# Antibody mutations against Clostridium thioredoxin

The target is thioredoxin from Clostridium: MIQEINDKSFVNVISNSKKVVVVDFWATWCEPCKMIAPILEEIAGELKESLEIIKINDDKNREAVDKYGISNIPTMLIFKNGELQESLTGFNPKNKLKEVFSKYI

The starting antibody Fv, numbered sequentially along each chain, is: VH: EVQLQQSGAELVKPGASVKLSCKASGYTFTDDPMHWVKQRPGRGLEWIGRILPLFDLIKYNEKFKSKATLTVDKPSSTAYMQLSSLTSEDSAVYYCARMEFNGYGVLDYWGQGTTLTVSS VL: QAVVTQESALTTSPGETVTLTCRSSTGAIGGDIAANWVQEKPDHLFTGLIGGTSRRLPGVPARFSGSLIGNKAALTITGAQTEDEAIYFCALYSDFIFVFGGGTKLTVL

Here is the predicted structure of the unmutated complex.
């Protein structure tokens, strides 16, 4: 089950992970976010030794949204060693998501 | 520039059917949902339904489920709405409107509207 | 079925700040419900202004902002201009469907 975080825990979670961290920006009313959620659960299970996927609600966490300039959802930010590596926007199929995430593991 | 060009005004008799069209340009037609909205004077706006062409996903307002049928023609980037068993209550201006699939849930671009008059 | 209630009409003057509100009969807006704002100008000219309750669309003037005030969604125009005279519809988006309010006619004198 992908863990949800908030503005208060954001920096601590990405800085303390020994894995690549993917942060999924989502909202409960967002249709493509709901379509991608089971795909992310599958990837999180398949790559669990190397990758952590977490989610943050766009509506409730304005500091993270503003800091990273989130302008559409879903948006995934990929962090390694606490530093942003890449941003992937919009709905994407499983193969594309795995390809992009695997570049950093 | 996103543009939605709707078909011209229709005058039809009660009991008939009509098919309204909405031709899209300026974006990738298949990637974003097309919505349909009804406007009657003094009655505000009513959402009819939407179709997402990429996945052939259709959702209707329950009020319109037996009245409207939404389809698309992907090669021509055209959305259609068929209205059946027409009555005077169906006389209205009908709009198509786009919502970005990966956006924030707003109908950002609208067609010019098609006036439908149902009269004996 | 949700009923979406808006002020029927408001009057303001150029340079003033005006706030339009939107309420759902089924409870608080936010969380699972996004409020959206659409402007209708004469001759059925509709444009989207605000999505996701507070996200201004590209090209929309900065004087327009969306927010939550208590249980309601709000559209605030800071420094209203004469061209802002229009009808403003609130649309609630939840479970991938829309429910529209009755619209607020804004007069700028």
């Amino acid at each position: 089950m992908i863990q949800e975080i908030n503005d208060k825990s954001f920096v601590n979670v990405i800085s303390n992970s020994k894995k690549v961290v993917v942060v999924d920006f989502w909202a409960t009313w967002c249709e493509p976010c709901k379509m991608i959620a089971p795909i992310l659960e599958e990837i999180a299970g398949e790559l669990k030794e190397s990758l952590e996927i977490i989610k943050i609600n766009d509506d409730k966490n304005r500091e993270a949204v503003d800091k990273y300039g989130i302008s559409n959802i879903p948006t995934m930010l990929i962090f390694k060693n606490g530093e942003l590596q890449e941003s992937l926007t919009g709905f994407n199929p499983k193969n594309k998501l795995k390809e992009v995430f695997s570049k950093y593991i | 520039e996103v543009q939605l060009q709707q078909s011209g005004a229709e005058l039809v008799k009660p009991g008939a059917s009509v098919k309204l069209s909405c031709k899209a340009s300026g974006y990738t037609f298949t990637d974003d949902p097309m919505h349909w909205v009804k406007q009657r004077p003094g009655r505000g706006l009513e959402w009819i339904g939407r179709i997402l062409p990429l996945f052939d996903l259709i959702k209707y307002n329950e009020k319109f489920k037996s009245k409207a049928t939404l389809t698309v023609d992907k090669p021509s980037s055209t959305a259609y709405m068929q209205l059946s068993s027409l009555t005077s209550e169906d006389s209205a201006v009908y709009y198509c409107a786009r919502m970005e699939f990966n956006g924030y849930g707003v109908l950002d671009y609208w067609g010019q509207g098609t006036t439908l008059t149902v009269s004996s | 079925q949700a009923v979406v209630t808006q002020e029927s009409a408001l009057t303001t003057s150029p340079g003033e700040t005006v706030t339009l509100t939107c309420r759902s009969s089924t409870g608080a807006i936010g969380g699972d419900i996004a409020a959206n704002w659409v402007q209708e100008k004469p001759d059925h000219l509709f444009t989207g202004l605000i999505g996701g309750t507070s996200r201004r669309l590209p090209g929309v003037p900065a004087r327009f902002s969306g927010s939550l005030i208590g249980n309601k969604a709000a559209l605030t125009i800071t420094g209203a201009q004469t061209e802002d005279e229009a009808i403003y519809f609130c649309a609630l988006y939840s479970d991938f469907i829309f429910v529209f309010g009755g619209g607020t006619k804004l007069t700028v004198l």

All structures and binding outcomes here are computed, and none has been tested experimentally.

## VH G105->S

What does a small side chain add in CDR-H3? Computed binding goes up with G105->S. Glycine only grazes the target's W29, whereas serine packs against it, probably filling spare room beside the indole ring. This mutant becomes the best design so far.

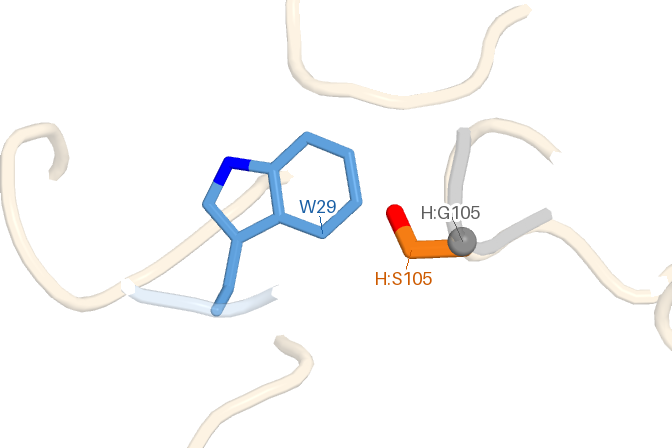
VH G105->S beside target W29, with the old side chain gray, the new one orange and target residues blue. Each close-up shows one of several predicted models, with close polar atoms joined by dashes; the text counts only contacts that most of the models share.

## VH L57->A + VH Y104->T

Can two side chains shrink together? The modelled interface deteriorates sharply. Y104 packs against target W29, D58, S71 and I73 and hydrogen-bonds to D58; threonine loses that bond and merely brushes the surface. A57 gives up only a faint contact with target E31, so the tyrosine is the likelier loss.

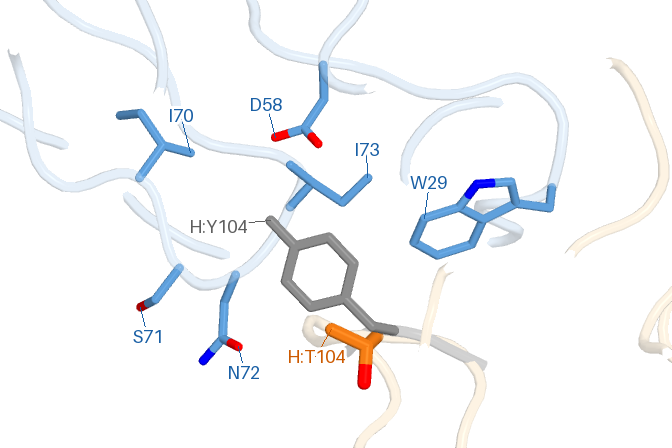
VH Y104->T with target W29, D58 and I70 to I73.

## VH D31->S + VH N102->S + VL F98->Y

How do two serines and a tyrosine fare? This mutant is far inferior by the score. S102 keeps the backbone hydrogen bonds to target N72 and I73, but loses asparagine's packing on G90 and its bond to the F91 backbone. Serine is probably too short. Neither of the other positions has a steady target contact, before or after.

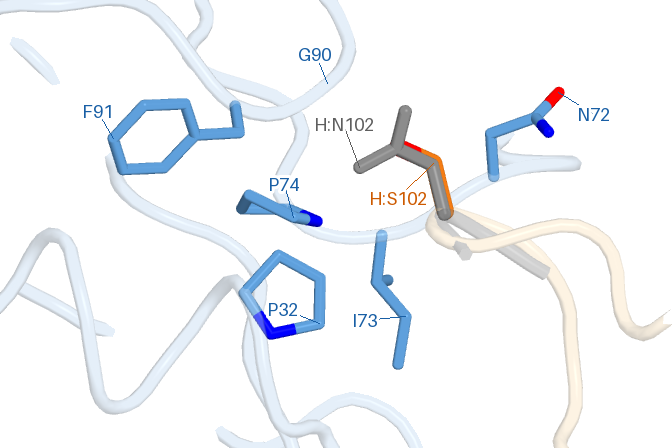
VH N102->S with target N72, I73, G90 and F91.

## VH T30->V + VH L57->M + VH E100->R

What follows a charge reversal and two milder mutations? The modelled interface improves, and all three are carried forward. R100 hydrogen-bonds to target N72, where glutamate had no steady contact. V30 stays off the target, and M57 grazes target E31 as leucine did. Arginine's long donor side chain is a plausible cause, though it is not tested alone.

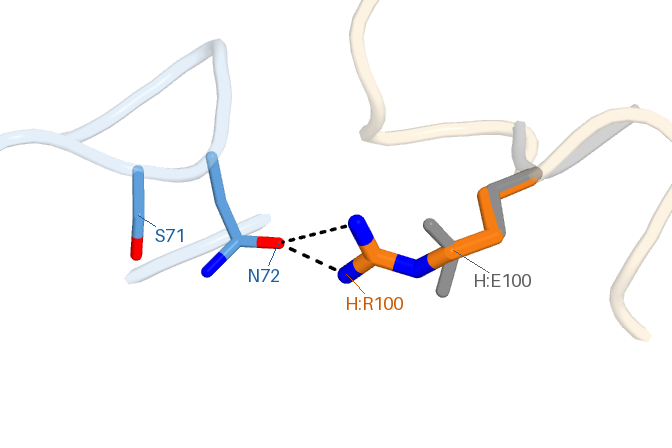
VH E100->R near target S71 and N72.

## VL G31->D + VL D95->E

Do acidic mutations in VL matter? Computed binding stays about level, so neither is kept. D31 forms a salt bridge with target K60, but the hydrogen bonds from VL positions 31 and 32 to target T28 disappear. E95 only skims target K34. The gain and losses may cancel.

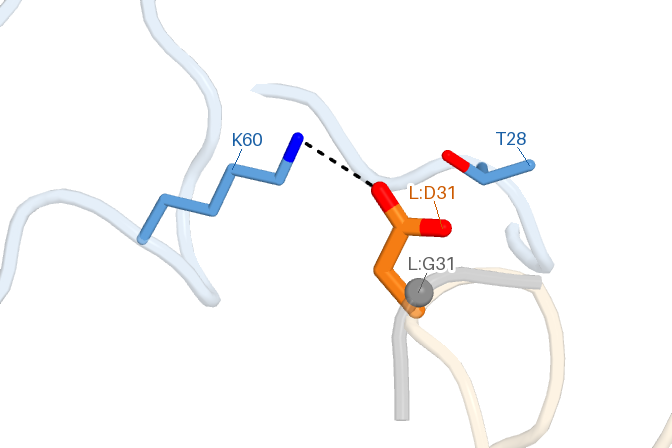
VL G31->D with target T28 and K60.

## VH F101->N + VL G31->L + VL F96->Y

What happens when three contact residues change? Computed binding goes down steeply, and the complex can no longer be placed reliably. Beforehand, F101 packs on target E31, P32 and M35, F96 on E31 and K34, and G31 bonds to T28 through its backbone. Polar asparagine seems ill suited to the proline and methionine surface, but any of the three could be responsible.

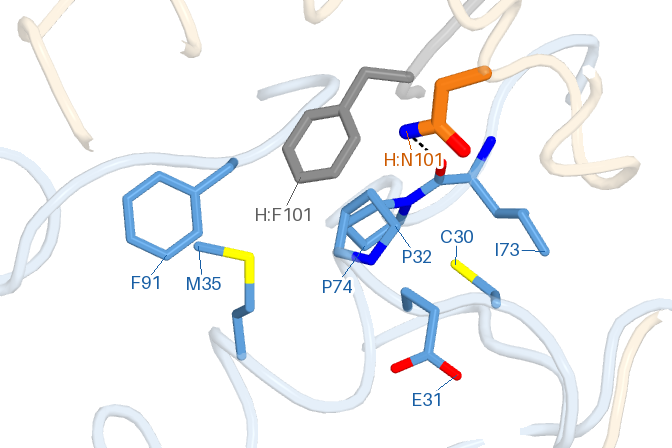
VH F101->N with target residues including E31, P32, M35 and F91.

## VL G31->D + VL F98->Y

Does the aspartate behave differently with another partner? The score is essentially unchanged, and the pair is dropped. This time D31 keeps its backbone bond to target T28 while bridging to K60, but VL D32 again loses a bond to T28. Y98 makes no steady contact. The salt bridge apparently brings no net benefit.

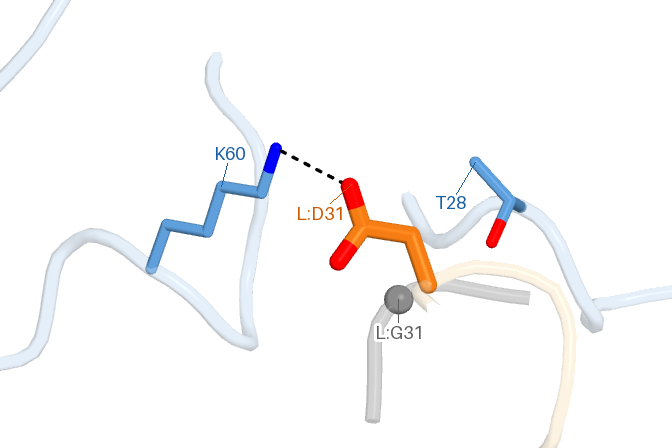
VL G31->D with target T28 and K60.

## VH N102->R + VL F96->T

Can one contact residue grow while another shrinks? The modelled interface deteriorates badly, leaving no trustworthy arrangement to inspect. The mutations remove the asparagine that fits against target I73, G90 and F91, and the ring that covers target E31 and K34. Their separate effects cannot be read from this mutant.

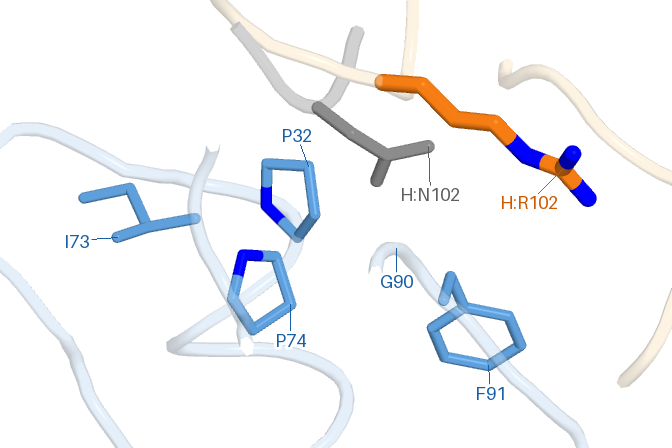
VH N102->R with target I73, G90 and F91.

## VH M99->Q + VL D32->E

How do two swaps of similar size compare? Computed binding hardly moves, and neither is retained. Position 99 has no steady target contact with either residue. E32 keeps the backbone bond to target T28 but loses aspartate's additional hydrogen bond, which therefore seems dispensable.

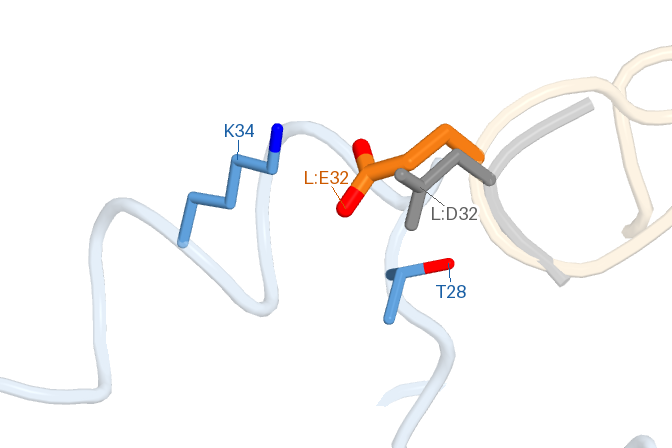
VL D32->E with target T28 and K34.

## VL G31->D + VL R55->K + VL Y93->T

What if the aspartate comes with two smaller side chains? The result is much inferior by the score. K55 keeps the salt bridge to target D58 but loses arginine's bond to that residue's backbone, while T93 abandons tyrosine's packing on target W29. VL D32 also loses its backbone bond to T28. New packing on target M35 and C30 apparently cannot compensate. Since G31->D appears in two neutral mutants, suspicion falls on the other mutations.

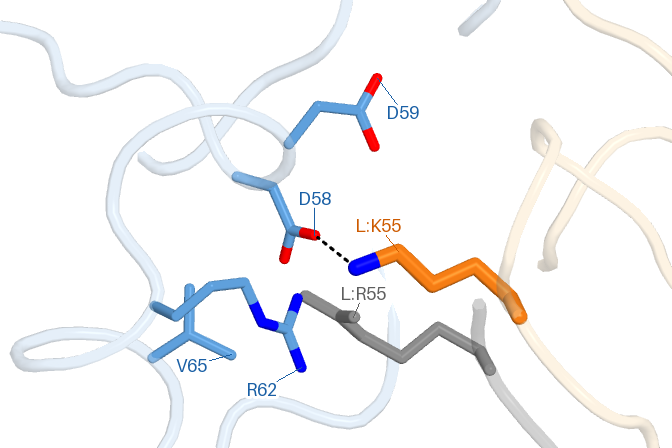
VL R55->K with target D58, D59, R62 and V65.

## VH Y104->F + VL G52->W + VL S54->W

What comes of trading a hydroxyl for more aromatic surface? Computed binding goes down substantially. W52 packs on target W29 and I73, and W54 on D59 and R62, where the original residues made only glancing contacts. F104, however, cannot hydrogen-bond to target D58 and now just grazes S71. W52 may be crowding it out, since it takes over two of tyrosine's packing partners.

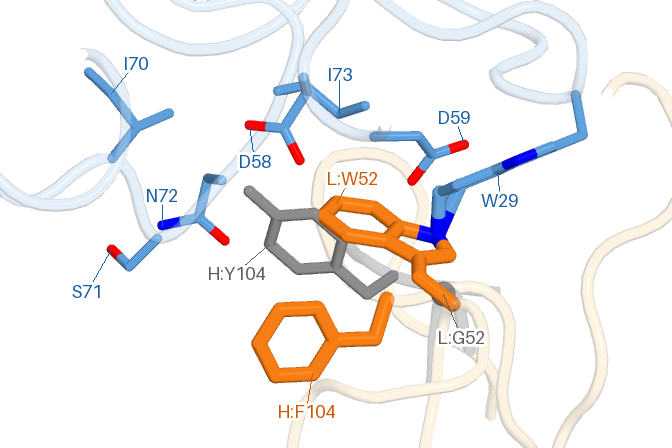
VH Y104->F + VL G52->W with target W29, D58, D59 and I70 to I73.

## VL D32->E + VL S54->A

How sensitive are these CDR-L1 and CDR-L2 positions? The modelled interface holds about steady, and the best design so far stands. E32 again keeps only the backbone bond to target T28, and A54 brushes target R62 as serine did. Both positions seem to tolerate modest changes.

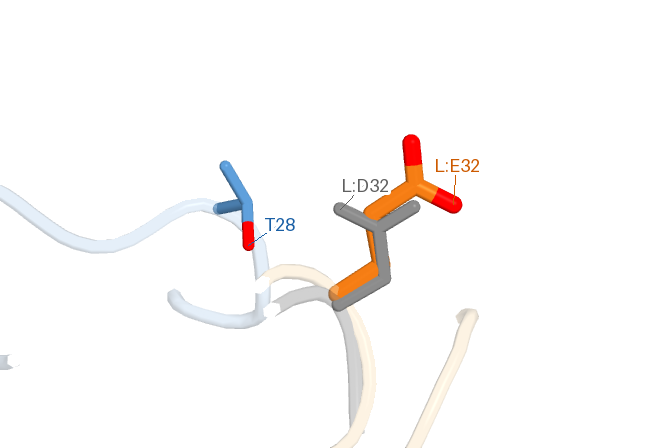
VL D32->E beside target T28.

## VH P33->N + VL F98->Y

What do mutations in CDR-H1 and CDR-L3 do together? This mutant is superior by the score and becomes the best design so far. Neither position contacts the target steadily, before or after, so contacts do not explain the gain. Replacing proline might alter loop shape, but that mutation is never isolated.

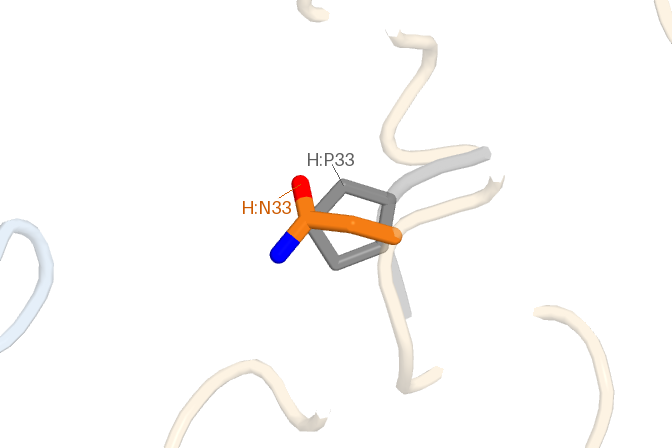
VH P33->N, with no target residue close enough to be drawn.

## VH F101->L + VL A34->V + VL G52->Q

Can leucine replace a ring while two small residues grow? Computed binding goes down heavily, with no dependable model of the complex. F101 had covered target P32, M35 and F91, while A34 packed on W29 and G52 lay just beside it. Lost aromatic packing and crowding near the tryptophan are both possible causes.

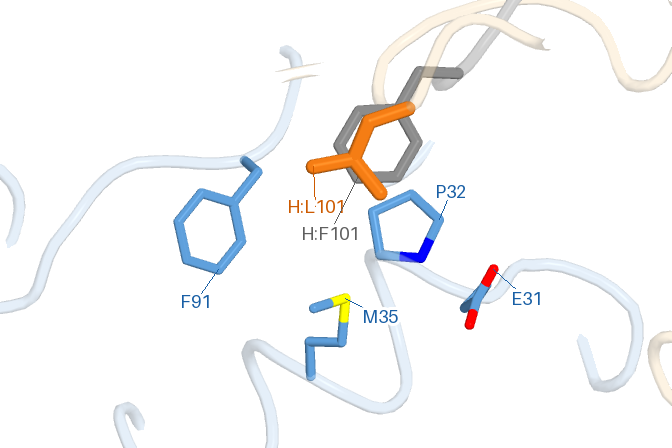
VH F101->L with target E31, P32, M35 and F91.

## VH N102->R

What does this arginine do alone? The modelled interface deteriorates markedly. R102 keeps the backbone pairing with target I73 and the packing on G90, but loses the hydrogen bond to the F91 backbone. Serine lost the same bond, suggesting that asparagine's amide has just the right reach.

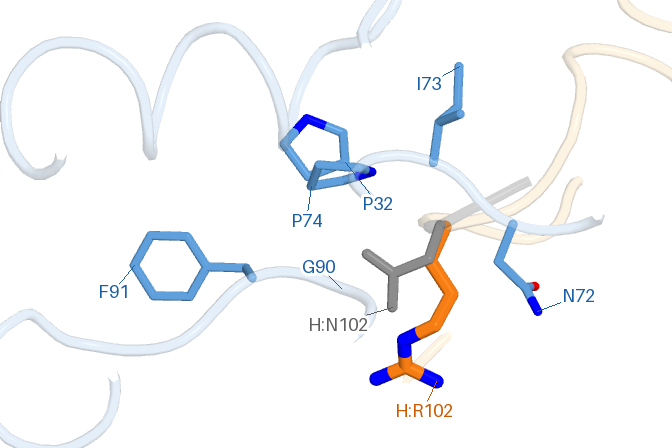
VH N102->R with target N72, I73, G90 and F91.

## VL S54->E + VL R55->W + VL Y93->L

Can packing stand in for a salt bridge? This mutant is far inferior by the score. W55 lies against target D58, R62 and V65, but loses arginine's bridge to D58 and bond to the I70 backbone. L93 still packs on target W29, and E54 only grazes R62. CDR-H3 contacts also shift: VH R100 loses target N72, and backbone pairing with I73 passes from VH N102 to G103. The lost charge pair is a likely contributor.

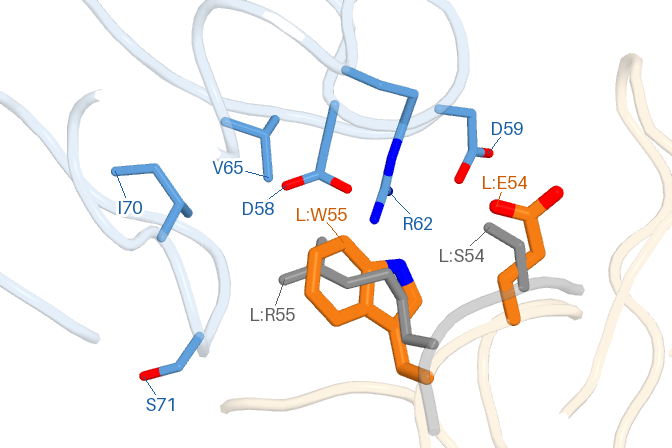
VL R55->W + VL S54->E with target D58, R62, V65 and I70.

## VH M57->R + VL A34->I

How does a charged residue fare alongside a larger hydrophobic one? Computed binding goes down a long way. R57 forms a salt bridge with target E31, which methionine only brushed, but VH R50 already pairs with that glutamate. I34 still packs on target W29, while VL G31 loses its backbone bond to T28. Isoleucine may push CDR-L1 away, although the arginine cannot be ruled out.

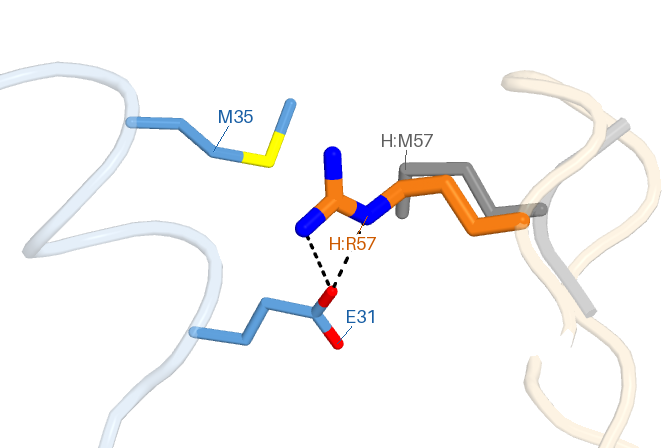
VH M57->R with target E31 and M35.

## The resulting design

The overall best design carries VH T30->V + P33->N + L57->M + E100->R + G105->S, together with VL F98->Y. It is far superior to the start by the score, and its interface is predicted with confidence.

Its sequence is: VH: EVQLQQSGAELVKPGASVKLSCKASGYTFVDDNMHWVKQRPGRGLEWIGRILPLFDMIKYNEKFKSKATLTVDKPSSTAYMQLSSLTSEDSAVYYCARMRFNGYSVLDYWGQGTTLTVSS VL: QAVVTQESALTTSPGETVTLTCRSSTGAIGGDIAANWVQEKPDHLFTGLIGGTSRRLPGVPARFSGSLIGNKAALTITGAQTEDEAIYFCALYSDFIYVFGGGTKLTVL

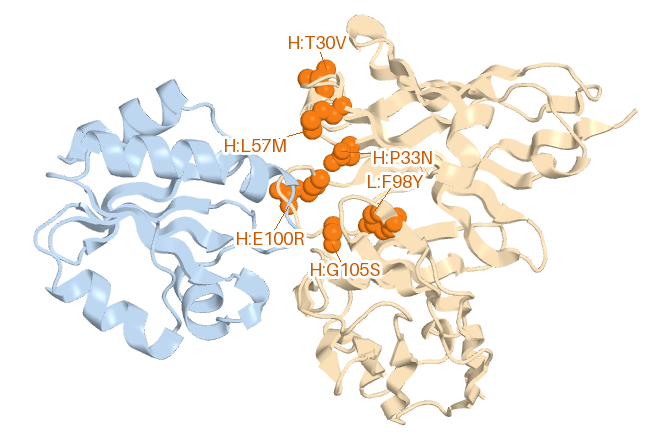
The whole final complex, with the target pale blue, the binder pale orange and side chains that differ from the start as orange spheres.

## What this target wants from a binder

The predictions favor enclosing target W29 with aromatic VH Y104 and VL Y93 and small VH S105 and VL A34. They favor hydrophobic rings at VH F55 and F101 over the target's P32, M35 and F91 patch, and at VL F96 against E31 and K34.

Among polar contacts, they favor asparagine at VH 102 for the target F91 backbone, and both the VH Y104 hydroxyl and VL R55 for target D58. The best design also pairs VH R50 with target E31, VH R100 with N72, and CDR-L1 with T28.

They argue against replacing VH N102 and, less directly because those mutations came in groups, against replacing VH F101, VH Y104 or VL R55, or enlarging VL A34 or G52. Extra salt bridges and bulky packing bring no predicted gain here when established contacts are lost along the way.